The surface this nanobody covers takes in an exposed strand, parts of neighbouring helices and several loops, mixing hydrophobic side chains with acidic ones. It belongs to a PIN family toxin from a toxin-antitoxin system of a Chloroflexota bacterium. All structures here are models, and their effects on binding are estimates that no experiment has tested.

Target: MTKFVTAVFDTNILVRLRLAKSKAIRKLWDALLAGEFELITSESILAELDRVLHYPRIFDSNRLSDESVAEFIDTLRRKAVLIEELYEVWRVDEDETDNMFLAAALETYADYLVSEDKHLRAIKYYHGVQIVGLAQFQKEIGL

Starting nanobody: QVQLQESGGGLVQPGGSLRLSCAASGTLFDNYAKGWYRQAPGKERELVASILRGDRTRYAESVEGRFTISRDNVKNTLYLQMNSLKPEDTAMYYCRDSGSGSWGQGTQVTVSS

Computed backbone of the complex, before any changes:
């Protein structure tokens, strides 16, 4: 009977969690570690995150290291529930990576997909999944 | 790769019950989602129920309240208890473990008046 919130985060939200540059993001990270909501992710999403964190404009500008990126991804692998995206989703024609997040959300009937991407946000609601921005998600989980 | 084998399907009347089992040949890791899917002829395979770590469950709206997913980690087995079966539940049912990426061969469920 216990209800809990489940969410998929897009790559940009995950990058912001790693960089931890705002109070709002740091509170979200703490909520994840405390189990206040369930993050749903996949090896495909984590691979995308690994790739993006190694872009020079992110990696070099934030003084990241291979070790710190690997540790962050390993933390997500331990704290999140891992799935494999089996649904084929052709909703966002301009960015097939965005379809990956929708597929992950559908695979677990996740409550939310959290993204600031305009293409995903324009959908708003897709087969039971609410697509919301960071501020709205934090409000929904009481942050 | 872990091998999965479904069993327990069959022919039942509307309102009847079935219990599906999915035996795994090896260890299934707890942090990977596990689920039951179904596919009717000419339709896409759909998620019916998932079980997440801590035995947290999610269900398709069409089966919520009627179906129950569970697992036995000692036996490496997933279960789907299906009650109040309806003709639209007729499909081939498959189990899946996201960690291994394995599918079983499926077990047919037919609900016919």
């Amino acid at each position: 009977m216990t209800k809990f919130v489940t969410a998929v985060f897009d790559t940009n939200i995950l990058v912001r969690l790693r960089l931890a540059k705002s109070k709002a993001i740091r509170k979200l990270w703490d909520a994840l570690l405390a189990g206040e909501f369930e993050l749903i992710t996949s090896e495909s999403i984590l691979a995308e995150l690994d790739r993006v964190l190694h872009y020079p404009r992110i990696f070099d500008s934030n003084r990241l290291s291979d070790e710190s990126v690997a540790e962050f991804i390993d933390t997500l692998r331990r704290k999140a529930v891992l799935i494999e995206e089996l649904y084929e989703v052709w909703r966002v024609d301009e960015d097939e990576t965005d379809n990956m997040f929708l597929a992950a959300a559908l695979e677990t009937y996740a409550d939310y997909l959290v993204s600031e991407d305009k293409h995903l946000r324009a959908i708003k609601y897709y087969h039971g999944v609410q697509i919301v921005g960071l501020a709205q998600f934090q409000k929904e989980i009481g942050l | 790769q872990v091998q999965l084998q479904e069993s327990g399907g069959g022919l039942v009347q509307p309102g009847g019950s079935l219990r599906l089992s999915c035996a795994a040949s090896g260890t299934l890791f707890d942090n990977y989602a596990k689920g039951w899917y179904r596919q009717a002829p000419g339709k896409e395979r759909e998620l019916v129920a998932s079980i997440l770590r801590g035995d947290r469950t999610r269900y398709a709206e069409s089966v919520e309240g009627r179906f129950t997913i569970s697992r036995d980690n000692v036996k490496n087995t997933l279960y789907l208890q299906m009650n109040s079966l309806k003709p639209e539940d007729t499909a081939m049912y498959y189990c899946r473990d996201s960690g291994s990426g394995s599918w079983g061969q499926g077990t047919q469920v037919t609900v016919s008046s």

Numbering runs sequentially along each chain, without an antibody scheme. Mutations are always in the binder, and each candidate is built on and compared with the best design so far, initially the starting nanobody.

## Candidate 1: R53W

Q: Does R53W reduce affinity for the target?

A: Yes, predicted affinity falls. In CDR2, R53 forms a salt bridge with target E38, hydrogen-bonds to the R78 and K79 backbone, and rests against V81. Tryptophan lacks that charge and flexibility, a likely cause, though the variant has no reliable pose to inspect.

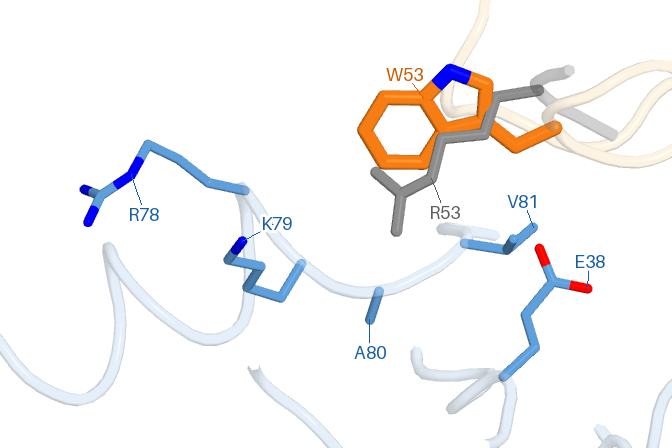
R53W near target E38, R78, K79 and V81, with the old side chain gray, the new one orange and target residues blue. Only one of the repeated predictions is pictured each time, with dashes for its possible hydrogen bonds; the text goes by what most predictions agree on, which may be fewer bonds.

## Candidate 2: Y32M and R96V

Q: Would Y32M with R96V bind more strongly or more weakly?

A: More weakly, the model suggests. Y32 in CDR1 lies against target L82, while R96 in CDR3 pairs with E84 and touches L86. Losing the ring or the polar partner for E84 could be responsible, and the new contacts are uncertain.

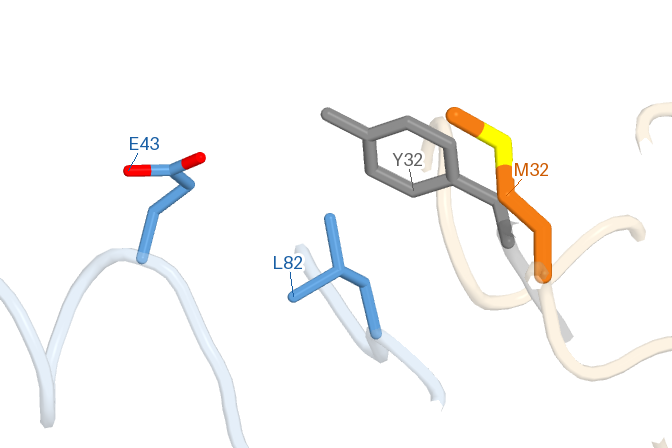
Y32M with target E43 and L82.

## Candidate 3: R53W and Y59K

Q: Any binding benefit from R53W plus Y59K?

A: None; the pair is a predicted liability. Y59 in CDR2 only grazes target Y109. No dependable pose emerges, and R53W already does comparable harm alone.

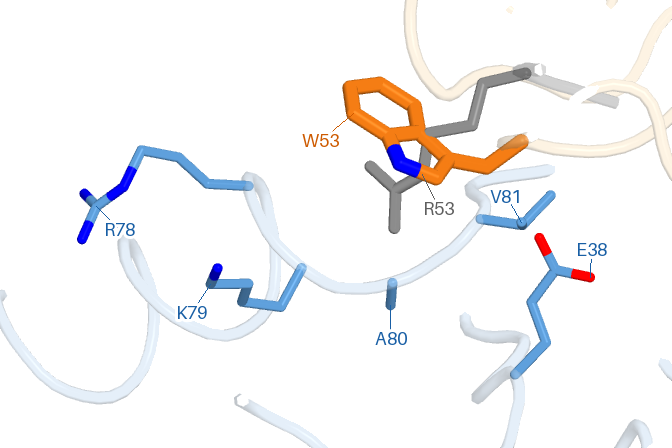
R53W with target E38, R78, K79 and V81.

## Candidate 4: Y32E and R58Y

Q: What is the binding consequence of Y32E with R58Y?

A: Reduced predicted binding. R58 in CDR2 hydrogen-bonds to target T6 and the F4 backbone, leans on Y109 and forms a salt bridge with D111. Tyrosine removes that charge, while the glutamate adds one near the target's hydrophobic L82. Either could hurt, and the pose is unresolved.

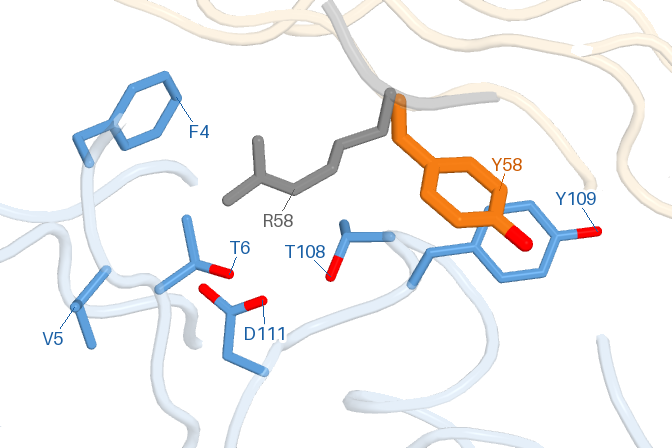
R58Y overlaid on the earlier pose, near target F4, T6, Y109 and D111.

## Candidate 5: R53K

Q: How does R53K look for binding?

A: Unremarkable, with predicted binding about unchanged. Lysine keeps the contacts with target E38, R78, K79 and V81, suggesting that a long, positive side chain is what matters. Elsewhere, binder R96 trades its salt bridge with target E84 for a backbone hydrogen bond. The starting design stays.

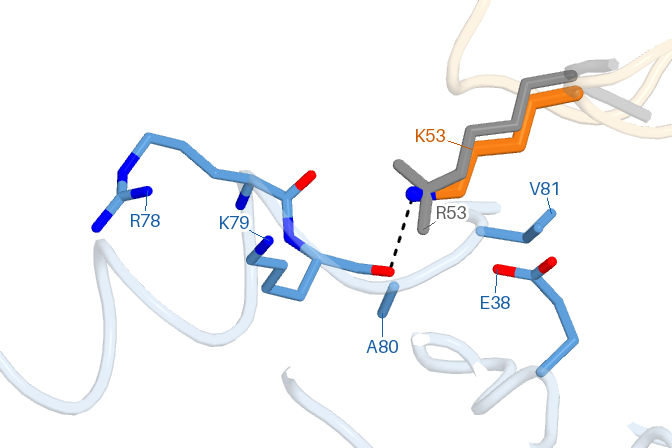
R53K with target E38, R78, K79 and V81.

## Candidate 6: L52D and R53L

Q: Do L52D and R53L favour binding or disfavour it?

A: They strongly disfavour it in the prediction, leaving no credible pose. L52 in CDR2 skims target I40, V81 and T108, a largely nonpolar spot that probably suits aspartate poorly. Leucine at 53 also cannot form the salt bridge with target E38.

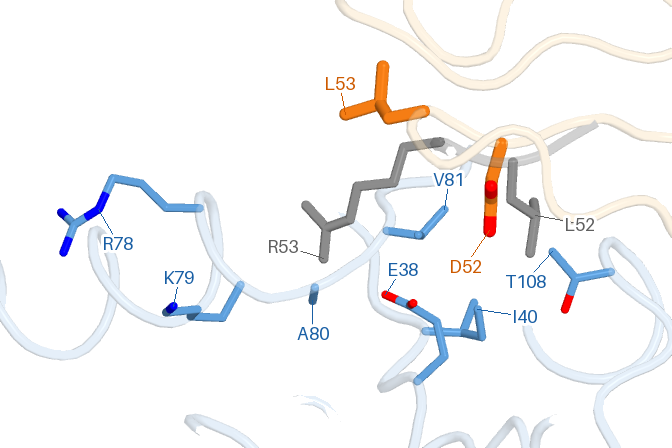
L52D and R53L overlaid on the earlier pose, near target E38, I40, V81 and T108.

## Candidate 7: R58L and S98G

Q: Does R58L with S98G lower affinity?

A: Yes, modelled affinity drops. Leucine cannot make R58's polar bonds, and glycine removes the CDR3 side chain lying against target I83. With both changed and the pose uncertain, neither can be singled out.

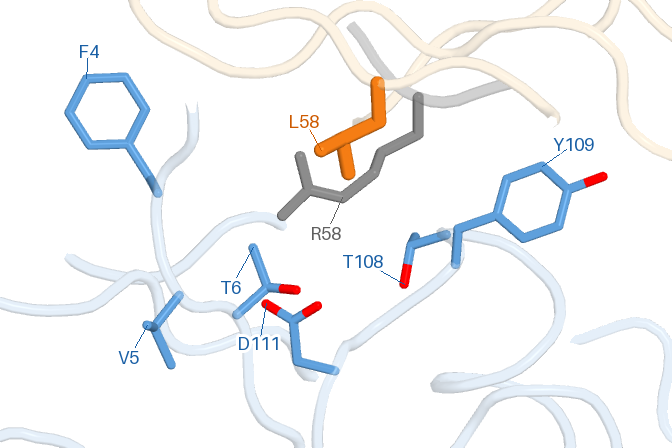
R58L with target F4, T6, Y109 and D111.

## Candidate 8: G101L

Q: Would the G101L variant be a stronger or a weaker binder?

A: Neither; it is predicted to be equivalent and is not kept. G101 in CDR3 just brushes target E84, and leucine finds no lasting contact. Binder R96 loses its salt bridge with E84, so that bridge may contribute little.

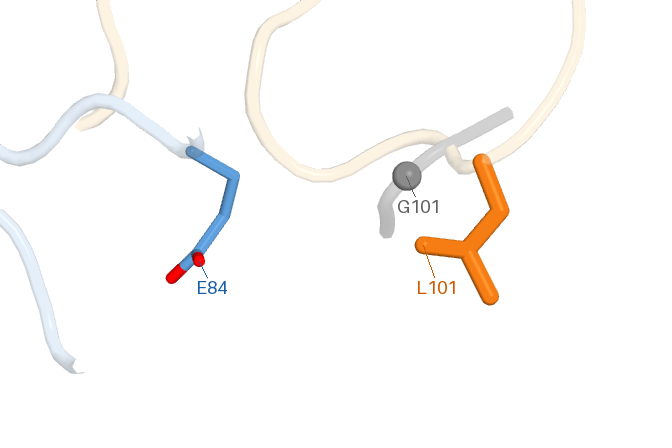
G101L with target E84.

## Candidate 9: Y32A and R56M

Q: Is anything gained from Y32A plus R56M?

A: No, binding is expected to suffer. Alanine removes the ring beside target L82. Methionine neutralises R56, a CDR2 residue that touches target F4 and pairs with E38. The model cannot place this variant reliably, and either loss might matter.

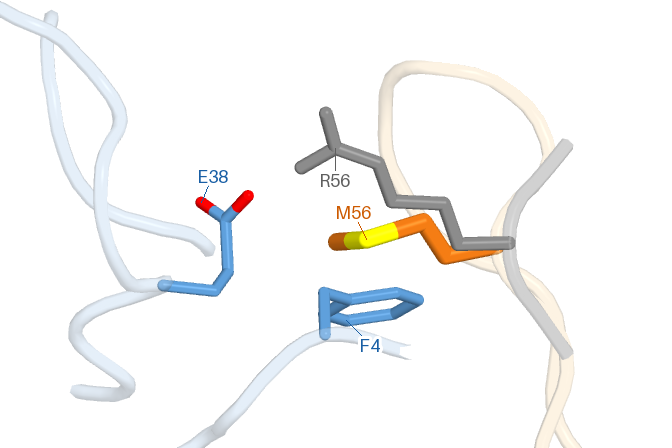
R56M overlaid on the earlier pose, near target F4 and E38.

## Candidate 10: N31W

Q: What does N31W mean for binding?

A: Weaker computed binding, with an uncertain pose. N31 in CDR1 hydrogen-bonds to target L82, backbone to backbone. Tryptophan could make the same bond, so its bulk may be disturbing the loop's approach.

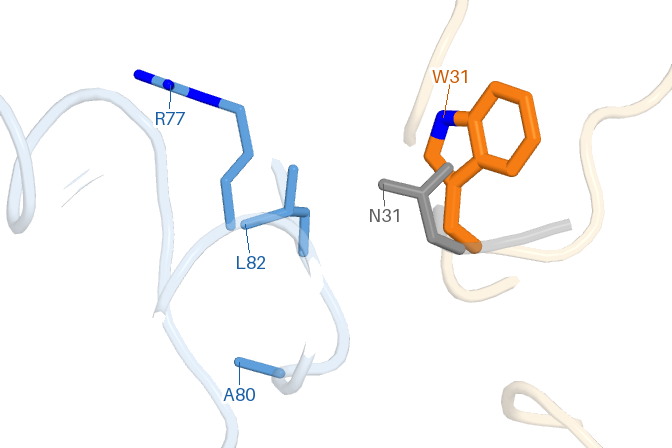
N31W with target R77, A80 and L82.

## Candidate 11: R56G

Q: How does binding fare with R56G?

A: About the same in the prediction, so it is not adopted. Glycine gives up the contact with target F4 and the salt bridge with E38, which seem dispensable. That casts suspicion on Y32A in candidate 9, without isolating it.

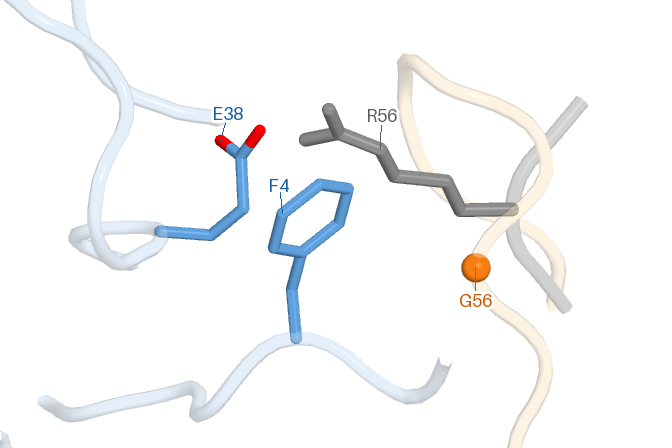
R56G with target F4 and E38.

## Candidate 12: A33R

Q: Does A33R help binding or hinder it?

A: It greatly hinders predicted binding. A33 in CDR1 also makes a backbone hydrogen bond with target L82. Arginine probably needs more room than this close approach allows, though no trustworthy pose confirms it.

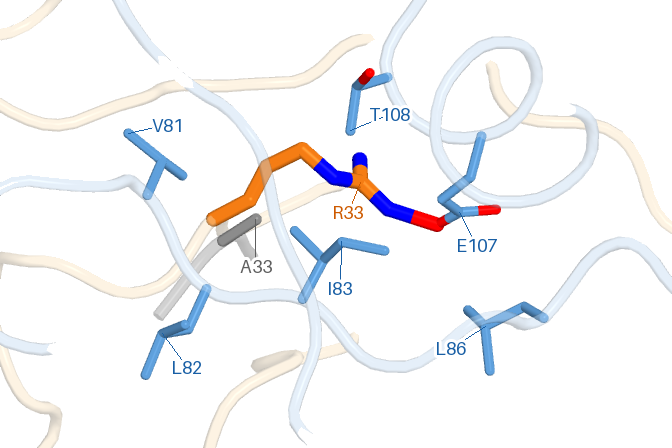
A33R with target V81, L82, I83, L86, E107 and T108.

## Candidate 13: R58Y

Q: Does R58Y alone reduce affinity?

A: Yes, predicted affinity falls sharply and no convincing pose remains. Tyrosine cannot pair with target D111 as arginine does, and its rigid ring may fit badly near T6 and Y109. The contacts do not explain why the loss is milder alongside Y32E.

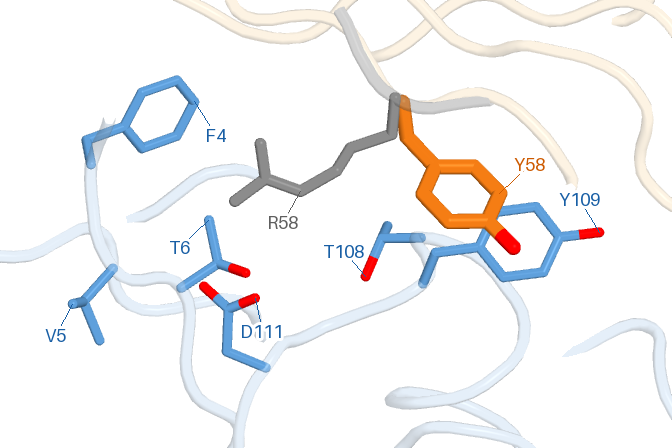
R58Y overlaid on the earlier pose, near target F4, T6, Y109 and D111.

## Candidate 14: K34N and R58Y

Q: Would K34N with R58Y make a stronger or a weaker binder?

A: Much weaker, the model suggests, with the pose again unsettled. K34 in CDR1 has no persistent target contact, and R58Y is enough to account for a loss this large.

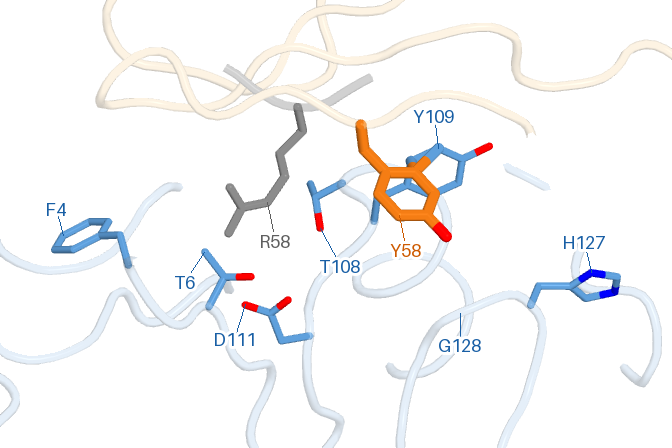
R58Y with target F4, T6, Y109, D111, H127 and G128.

## Candidate 15: A33G

Q: Any binding benefit from A33G?

A: None; it is a major predicted liability, without a reliable pose. Glycine could still bond to the backbone of target L82, but it loses the methyl group and adds flexibility. With arginine also faring badly, alanine seems to offer the size and restraint this position needs.

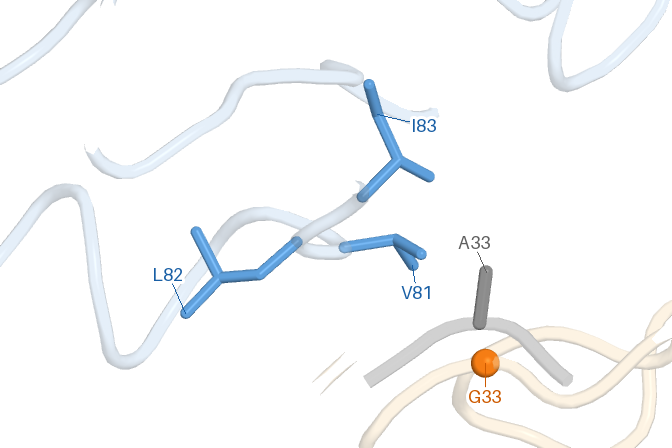
A33G overlaid on the earlier pose, near target V81, L82 and I83.

## Candidate 16: R58S

Q: What is the consequence of R58S for binding?

A: Essentially unaltered predicted binding, so the starting design stays. Serine loses the bonds to target F4, T6 and D111 but still touches Y109. Tyrosine's penalty therefore probably reflects its shape more than the missing charge.

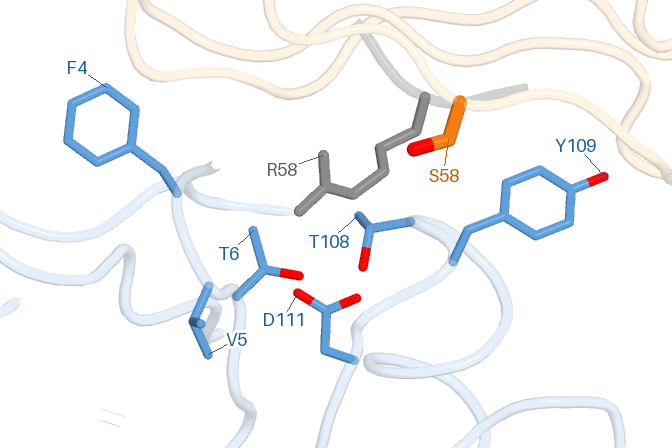
R58S with target F4, T6, Y109 and D111.

## Candidate 17: R96H

Q: How does R96H look for binding?

A: Promising: predicted binding improves, making this the best design so far. Histidine replaces the salt bridge to target E84 with a hydrogen bond and stays against L86. Binder R58 also gains packing against target T6. A compact polar ring may suit this half-acidic, half-hydrophobic spot better than a long, flexible arginine.

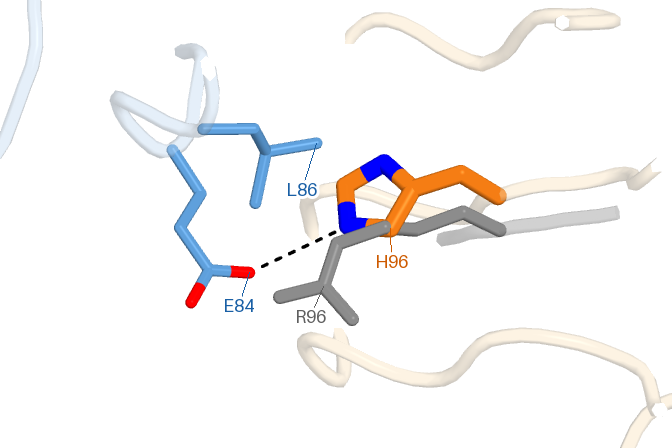
R96H with target E84 and L86.

## Candidate 18: R58S and Y59V

Q: Added to R96H, do R58S and Y59V favour binding or disfavour it?

A: They favour it in the prediction, and both are kept. S58 gives up arginine's contacts with target F4, T6, T108 and D111 and settles against Y109, which V59, like the tyrosine before it, only grazes.

Binder R56 now reaches target T6 and the F4 backbone, and binder S50 meets Y109. Meanwhile binder L47 loses contact with target T108, and R53 loses hydrogen bonds to the R78 and A80 backbone. A smaller residue 58 may let its neighbours move in, but R58S alone was neutral before R96H and Y59V is untested alone, so neither earns sole credit.

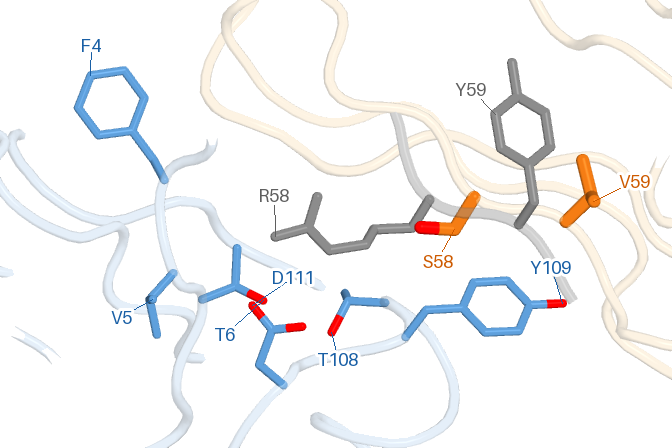
R58S and Y59V with target F4, T6, Y109 and D111.

## What this target wants

The best design overall carries R58S, Y59V and R96H. It is predicted to bind far better than the start, with moderate confidence in the modelled interface.

Final nanobody: QVQLQESGGGLVQPGGSLRLSCAASGTLFDNYAKGWYRQAPGKERELVASILRGDRTSVAESVEGRFTISRDNVKNTLYLQMNSLKPEDTAMYYCHDSGSGSWGQGTQVTVSS

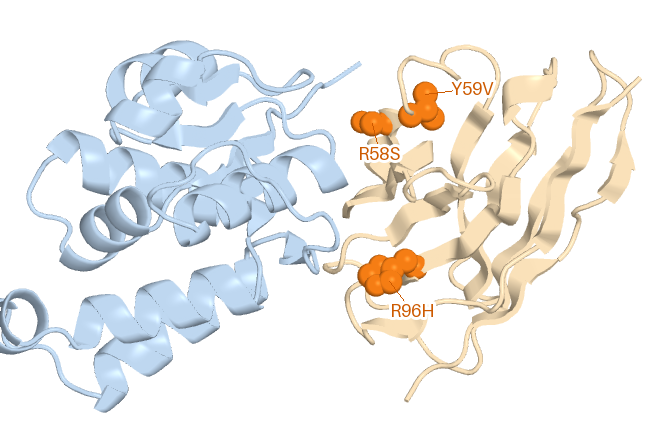
The final complex, with the target pale blue, the binder pale orange and the changed side chains as orange spheres.

The predictions favour keeping CDR1 close to the target's strand, with N31 and A33 bonding to the backbone of L82 and Y32 resting against it. Position 53 wants a long, positive side chain for target E38, either arginine or lysine. At 96, histidine suits target E84 and L86. Serine at 58, paired with valine at 59, works beside target Y109, while binder R56 takes over the salt bridge with D111.

The binder's framework also contributes, though it is never mutated here: Y37 and W103 cover target L86, Y37 hydrogen-bonds to E107, and L47 and A60 meet Y109.

The models argue against tryptophan at 31 or 53, arginine or glycine at 33, and tyrosine at 58. Every candidate that replaces Y32 also fares worse, though always with a second mutation. Some salt bridges appear expendable, so the predictions favour judging each position by fit as well as charge.